Researcher: The target is a SLOG family protein from an unclassified Ruminococcus: MQEKNGSMSEVRIIVMGSRDFKYYAVISKTLDNFISKLPADKKVVLVSGTCPGADMYGERYAYEHDIEVREFPVEKEVHGPTAVKVRNNRMANYATADGAMGVLFAFWNGKSSGTRDMLKKAKEHGMVVHKYIVE

The starting design is a 65-residue minibinder: FKFTYEFNNFSDFTGEDFEDAVDIFFEMFKELYEDYLNGEASEEDLEEFFESFEEFLEKYKKLKQ

Predicted starting complex, target first:
């Protein structure tokens, strides 16, 4: 039927980074520049790991621009010590599923293990990755 | 204050990607400069930031060679 055309219409953007990243304007400008170059009818979904800092600034941006948000919280009670890695794998799978274009913007202190793992999984899934290291 | 940008495949890095990255460096500078004016960042922070930007420019020049 025509399912392929529908599934190719979506860009799924992960914004992730260190809990101490505090520069919303930088994230906002980054997303403005990227999204402004997409076709006007391209659907955008903001994919959030729900952590303080960069993740929630991504959600703030989505709220301010009427962008759909898909949240992937850590489920420690179900997955125990591997919960962050499970969550990150689910995000990468979602971001690249059904022909979606997956993009990661990371605002990372160079140290946090959750963001390091997300960067690894994004590369393994063939996502486009933009990494900003703030030291 | 160091601010480093990396793209996962520089062979696909376009002039538009470069312009966007420069834009982001300038946005970061505006934030850092406000911190400096408010006493929350030092002259050394500004110097390190500009060194980061120079390093980014040199990286881009090498890609174009």
């Amino acid at each position: 039927m025509q399912e392929k055309n529908g599934s190719m219409s979506e860009v799924r953007i992960i914004v992730m980074g260190s809990r101490d990243f505090k520069y919303y304007a930088v994230i906002s400008k980054t997303l403005d520049n990227f999204i402004s170059k997409l076709p006007a009818d391209k659907k955008v979904v903001l994919v959030s790991g729900t952590c303080p800092g960069a993740d929630m600034y991504g959600e703030r941006y989505a709220y301010e621009h009427d962008i759909e948000v898909r949240e992937f919280p850590v489920e420690k009670e179900v997955h125990g010590p591997t919960a962050v890695k499970v969550r990150n794998n689910r995000m990468a799978n979602y971001a690249t599923a059904d022909g979606a274009m997956g993009v990661l913007f990371a605002f990372w202190n160079g140290k946090s293990s959750g963001t390091r793992d997300m960067l690894k999984k994004a590369k393994e899934h063939g996502m486009v990755v933009h990494k900003y290291i703030v030291e | 204050f160091k601010f480093t940008y990396e793209f996962n495949n520089f062979s696909d890095f376009t002039g538009e990607d470069f312009e966007d990255a420069v834009d982001i460096f300038f946005e970061m500078f505006k934030e850092l400069y406000e911190d400096y004016l408010n006493g929350e960042a030092s002259e050394e922070d500004l110097e390190e930031f500009f060194e980061s930007f120079e390093e980014f420019l040199e990286k881009y020049k090498k890609l174009k060679q």

Where do they meet?

Modeller: The binder's strand, residues 2 to 7, pairs with the target strand running from V128 to E135. Its first helix lies against the target's K22, Y23 and the helix spanning A25 to K37. All structures and outcomes here are computed, not measured.

Researcher: What does F1->H + E6->Q + D20->K do?

Modeller: Binder F1 rests against target Y23 and V134, while E6 and D20 form salt bridges with target K131 and K37. The variant is predicted to weaken binding greatly. No reliable pose emerges, but removing acids beside these lysines, and adding a positive charge, probably hurts.

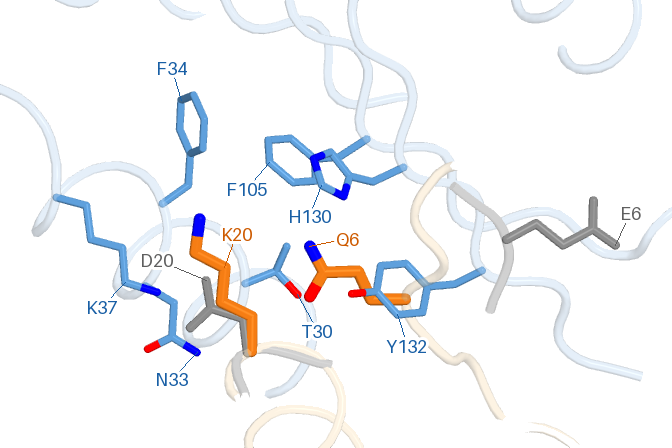
E6->Q and D20->K overlaid on the earlier pose, with old side chains gray, new ones orange and target residues, including N33, K37 and H130, blue. Throughout, dashed lines are the polar contacts of just the one model drawn; the text follows the consensus of the predictions, so the two can differ.

Researcher: And F1->H + F3->E + F7->H?

Modeller: These phenylalanines cover target Y23, V128, H130, Y132 and V134. A much weaker binder is expected. Its placement is uncertain; polar replacements presumably suit this largely hydrophobic surface poorly.

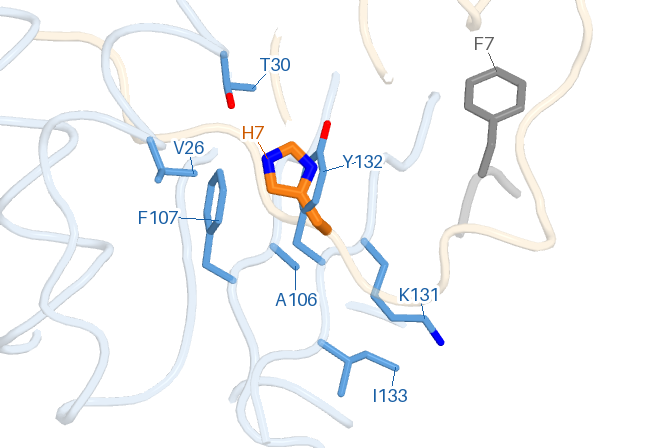
F7->H overlaid on the earlier pose, with target K131, Y132 and I133.

Researcher: What about Y5->M + F7->V + D35->N?

Modeller: Binder Y5 hydrogen-bonds to target H130 and touches Y132, F7 contacts target V128 and H130, and D35 bonds to target K22 and Y23. This is predicted to weaken binding. M5 keeps only target Y132, V7 only H130, and N35 just grazes Y23. Reduced aromatic coverage and the lost K22 salt bridge may both matter.

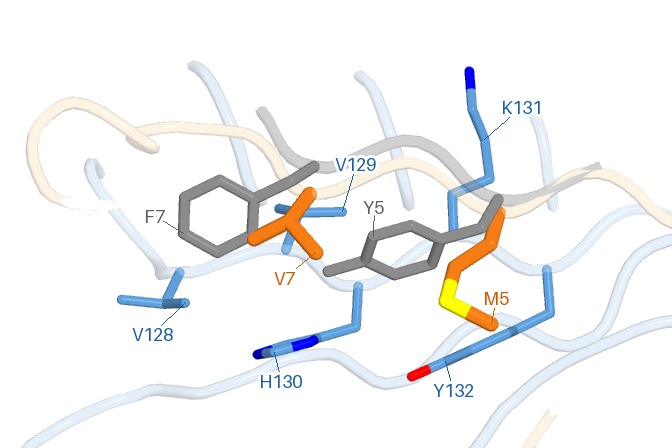
Y5->M and F7->V beside target V128, H130 and Y132.

Researcher: How does K2->R + E27->V + D35->E fare?

Modeller: Binder K2 pairs its backbone with target E135, E27 lies against target A25, V26 and K29, and D35 bonds to target K22 and Y23. The variant is expected to be a stronger binder and becomes the best design so far. Those contacts persist, and E35 also leans against target Y23. Valine may suit its mostly nonpolar neighbours, and glutamate reaches farther, but no mutation is isolated.

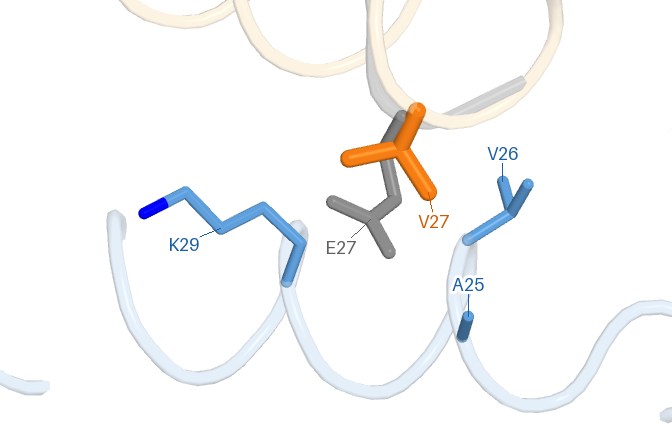
E27->V beside target A25, V26 and K29.

Researcher: Building on that, what about D23->S + E31->Y?

Modeller: Binder D23 touches target K29 and hydrogen-bonds to N33; E31 touches target Y23. Predicted binding is about unchanged. S23 keeps the hydrogen bond, and Y31 spreads over target Y23, A25 and V26, bonding to the Y24 and A25 backbone. However, binder E35 loses target Y23, perhaps offsetting the gain.

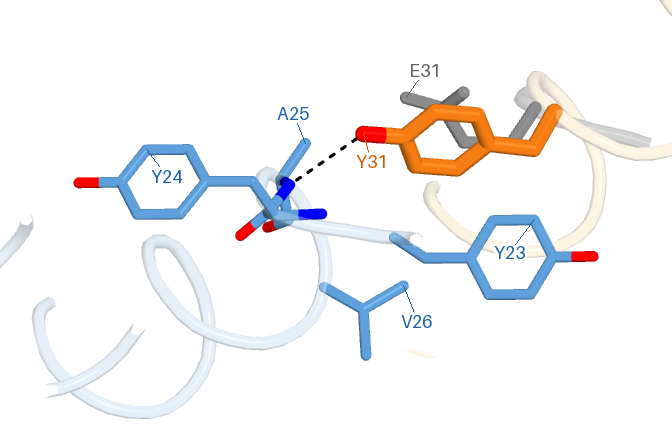
E31->Y beside target Y23 through V26.

Researcher: And Y5->N + E31->F + E35->Q?

Modeller: Binder Y5 engages target H130 and Y132. Both glutamates touch target Y23, and E35 forms a salt bridge with target K22. The combination is predicted to weaken binding sharply. F31 adds target A25, but N5 loses H130 and Q35 only brushes its partners. Binder F1, F7 and N8 lose contacts too, suggesting a loosened strand.

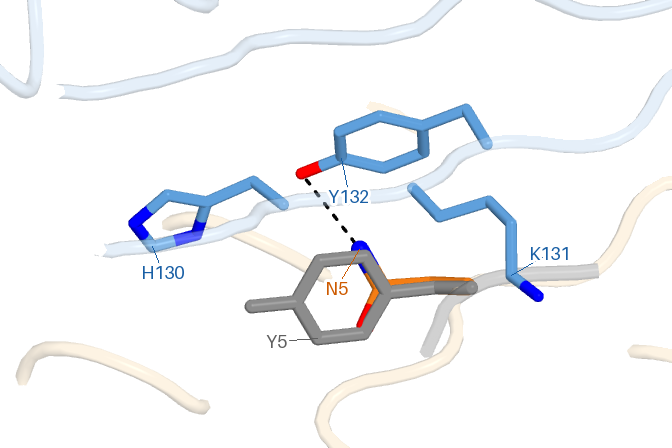
Y5->N beside target H130, K131 and Y132.

Researcher: What happens with F1->M + A21->V?

Modeller: Binder F1 contacts target Y23 and V134; A21 has no lasting target contact. This pair is predicted to strengthen binding and is carried forward. M1 keeps the same partners, and V21 lightly touches target Y132. Flexible methionine may fit better, or valine may fill space, but the contacts don't settle it.

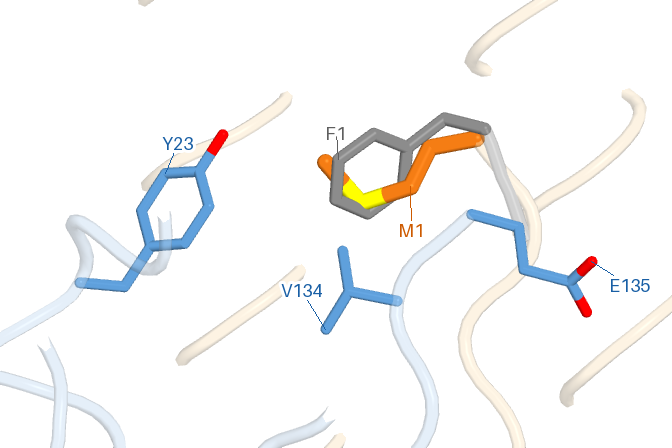
F1->M beside target Y23, V134 and E135.

Researcher: How about N8->Q + E16->S + I24->V?

Modeller: Binder N8 hydrogen-bonds to the target backbone at M127 and V129, E16 touches target K37, and I24 meets target K29, T30 and Y132. Binding is expected to roughly match the best design so far. Q8 retains backbone pairing but loses the side-chain bonds, V24 loses target K29, and S16 hydrogen-bonds to target K37, possibly compensating.

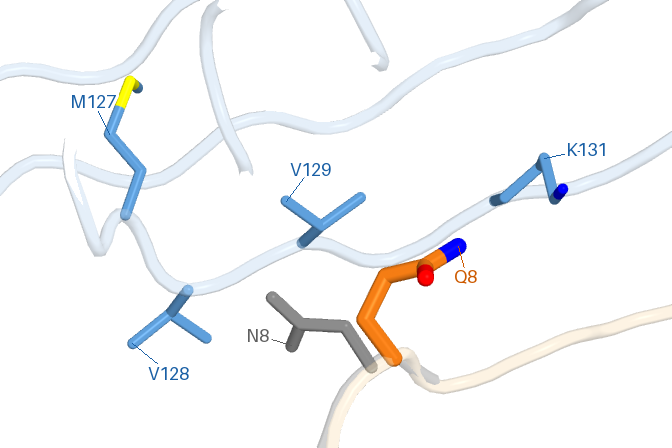
N8->Q with target M127, V129 and K131.

Researcher: And N8->Q + E16->S + L63->V?

Modeller: Binder N8 and E16 start with those same contacts, while L63, in the second helix, has no regular target partner. Again, little change is predicted. Q8 bonds to target V129 and touches V128 but loses M127, while S16 bonds to target K37, apparently an even exchange.

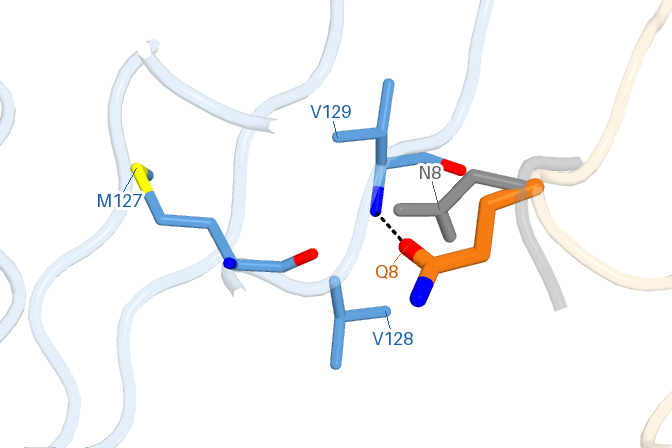
N8->Q beside target M127, V128 and V129.

Researcher: What does E6->R + E31->Q do?

Modeller: Binder E6 has both backbone pairing and a salt bridge with target K131; E31 touches target Y23. This is expected to be a far weaker binder. Q31 keeps its contact and R6 its pairing, though binder N8 loses a bond to target V129. Arginine's positive charge beside target K131 is the likeliest cause.

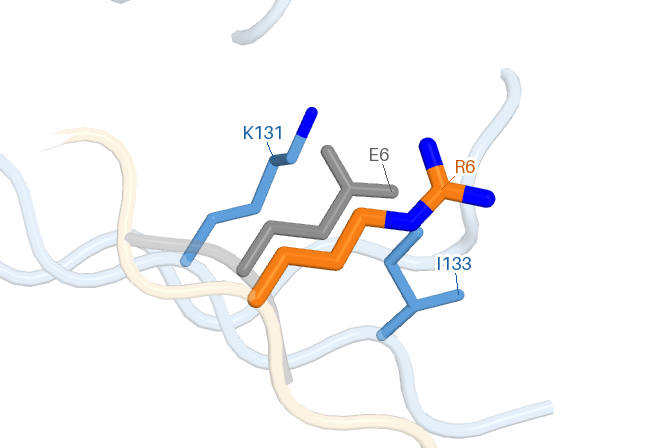
E6->R beside target K131 and I133.

Researcher: What about D12->E + E19->L + F50->L?

Modeller: These sit in the binder's loop, first helix and second helix, without persistent target contacts. Predicted binding stays about level. The replacements gain no such contacts, which probably explains it.

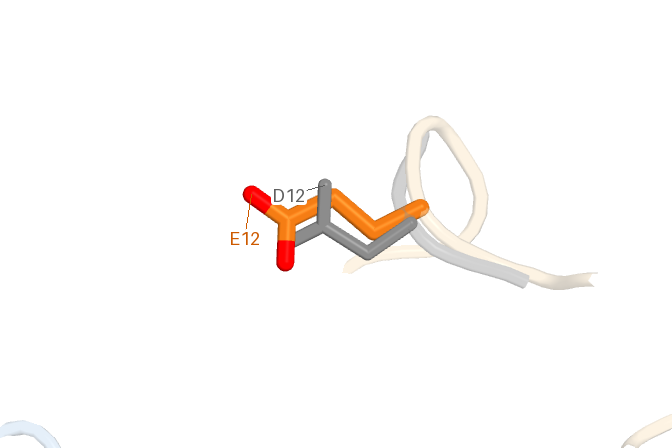
D12->E, with no target residue near enough to draw.

Researcher: And Y5->F + E6->P + D20->N?

Modeller: Binder Y5 engages target H130 and Y132, E6 pairs with target K131, and D20 meets target N33 and K37. Together the mutations are predicted to weaken binding severely. F5 only skims target K131, P6 touches Y132 instead, and N20 hydrogen-bonds to its partners without a salt bridge. Binder F7 also loses its contacts. Proline lacks a backbone amide hydrogen and plausibly disrupts strand pairing, though the others may contribute.

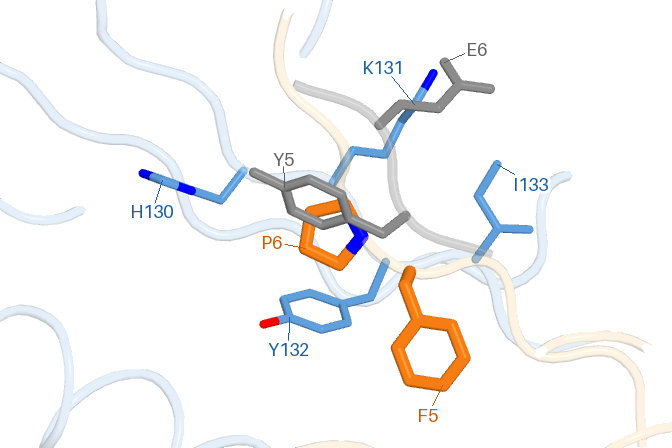
E6->P and Y5->F beside target H130 through I133.

Researcher: How does D17->E + I24->V + F26->I fare?

Modeller: Of these binder helix residues, only I24 consistently touches the target, at K29, T30 and Y132. A comparable binder is expected. V24 loses target K29 and binder M1 loses target Y23, suggesting some slack at both spots.

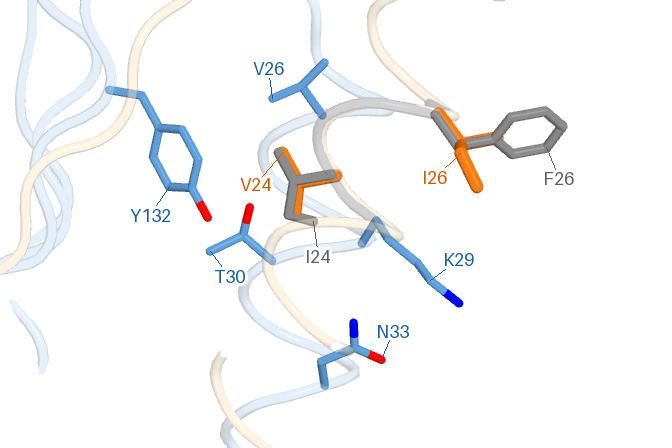
I24->V and F26->I with target K29, T30 and Y132.

Researcher: What about E16->S + I24->V?

Modeller: Binder E16 touches target K37, and I24 spans the target's helix and strand. No clear shift in binding is predicted. S16 hydrogen-bonds to that lysine, and V24 retains target T30 and Y132, which seems sufficient.

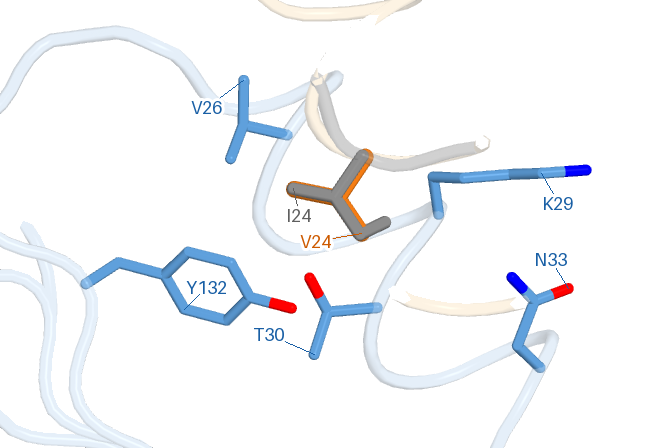
I24->V with target K29, T30 and Y132.

Researcher: And N8->Q + E16->S?

Modeller: Binder N8 bonds to target M127 and V129, and E16 meets target K37. Expected binding is much the same. Q8 keeps backbone pairing with target V129, and the bonds from S16 to target K37 may balance the lost side-chain bonds.

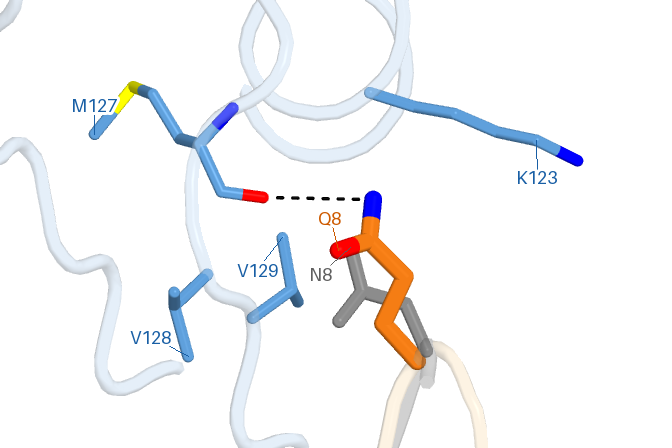
N8->Q with target K123, M127 and V129.

Researcher: What happens with N8->Q + F53->L?

Modeller: Binder N8 again holds target M127 and V129; F53, in the second helix, makes no sustained target contact. The predicted effect is roughly neutral. Q8 loses backbone pairing but bonds to both partners through its side chain and touches target V128, so this spot seems adaptable.

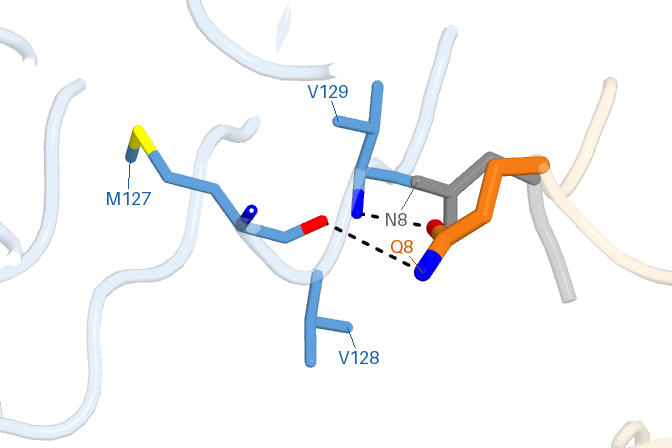
N8->Q beside target M127, V128 and V129.

Researcher: Which design is best overall?

Modeller: The one carrying F1->M + K2->R + A21->V + E27->V + D35->E, which is expected to be a stronger binder than the start and has a confidently modelled interface: MRFTYEFNNFSDFTGEDFEDVVDIFFVMFKELYEEYLNGEASEEDLEEFFESFEEFLEKYKKLKQ

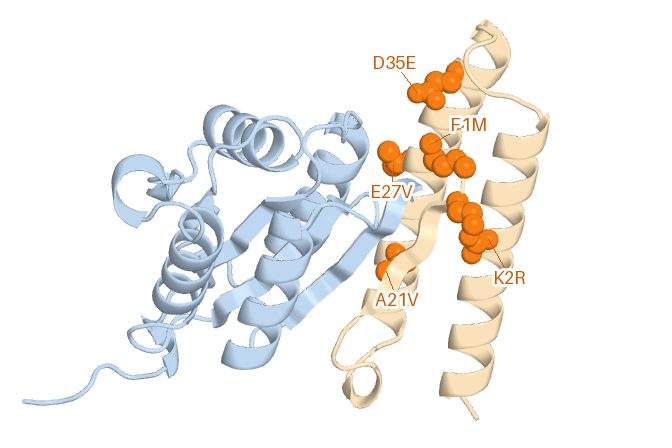
The final complex, with the target pale blue, the binder pale orange and mutated side chains as orange spheres.

Researcher: What does this target want from a binder?

Modeller: The predictions favor a strand paired through binder positions 2, 4, 6 and 8, with aromatic F3, Y5 and F7 covering target V128, H130, Y132 and V134. They favor acids at binder 6 and 20, facing target K131 and K37, and glutamate at 35 beside target Y23. Nonpolar side chains at binder 1, 21, 24, 27 and 28 complete the surface, although the gains come only from grouped mutations.

Binder position 8 tolerates glutamine, 16 serine and 24 valine, without predicted benefit. The predictions argue against positive charges facing the target's lysines, proline within the strand, and small or polar replacements for the strand's aromatics.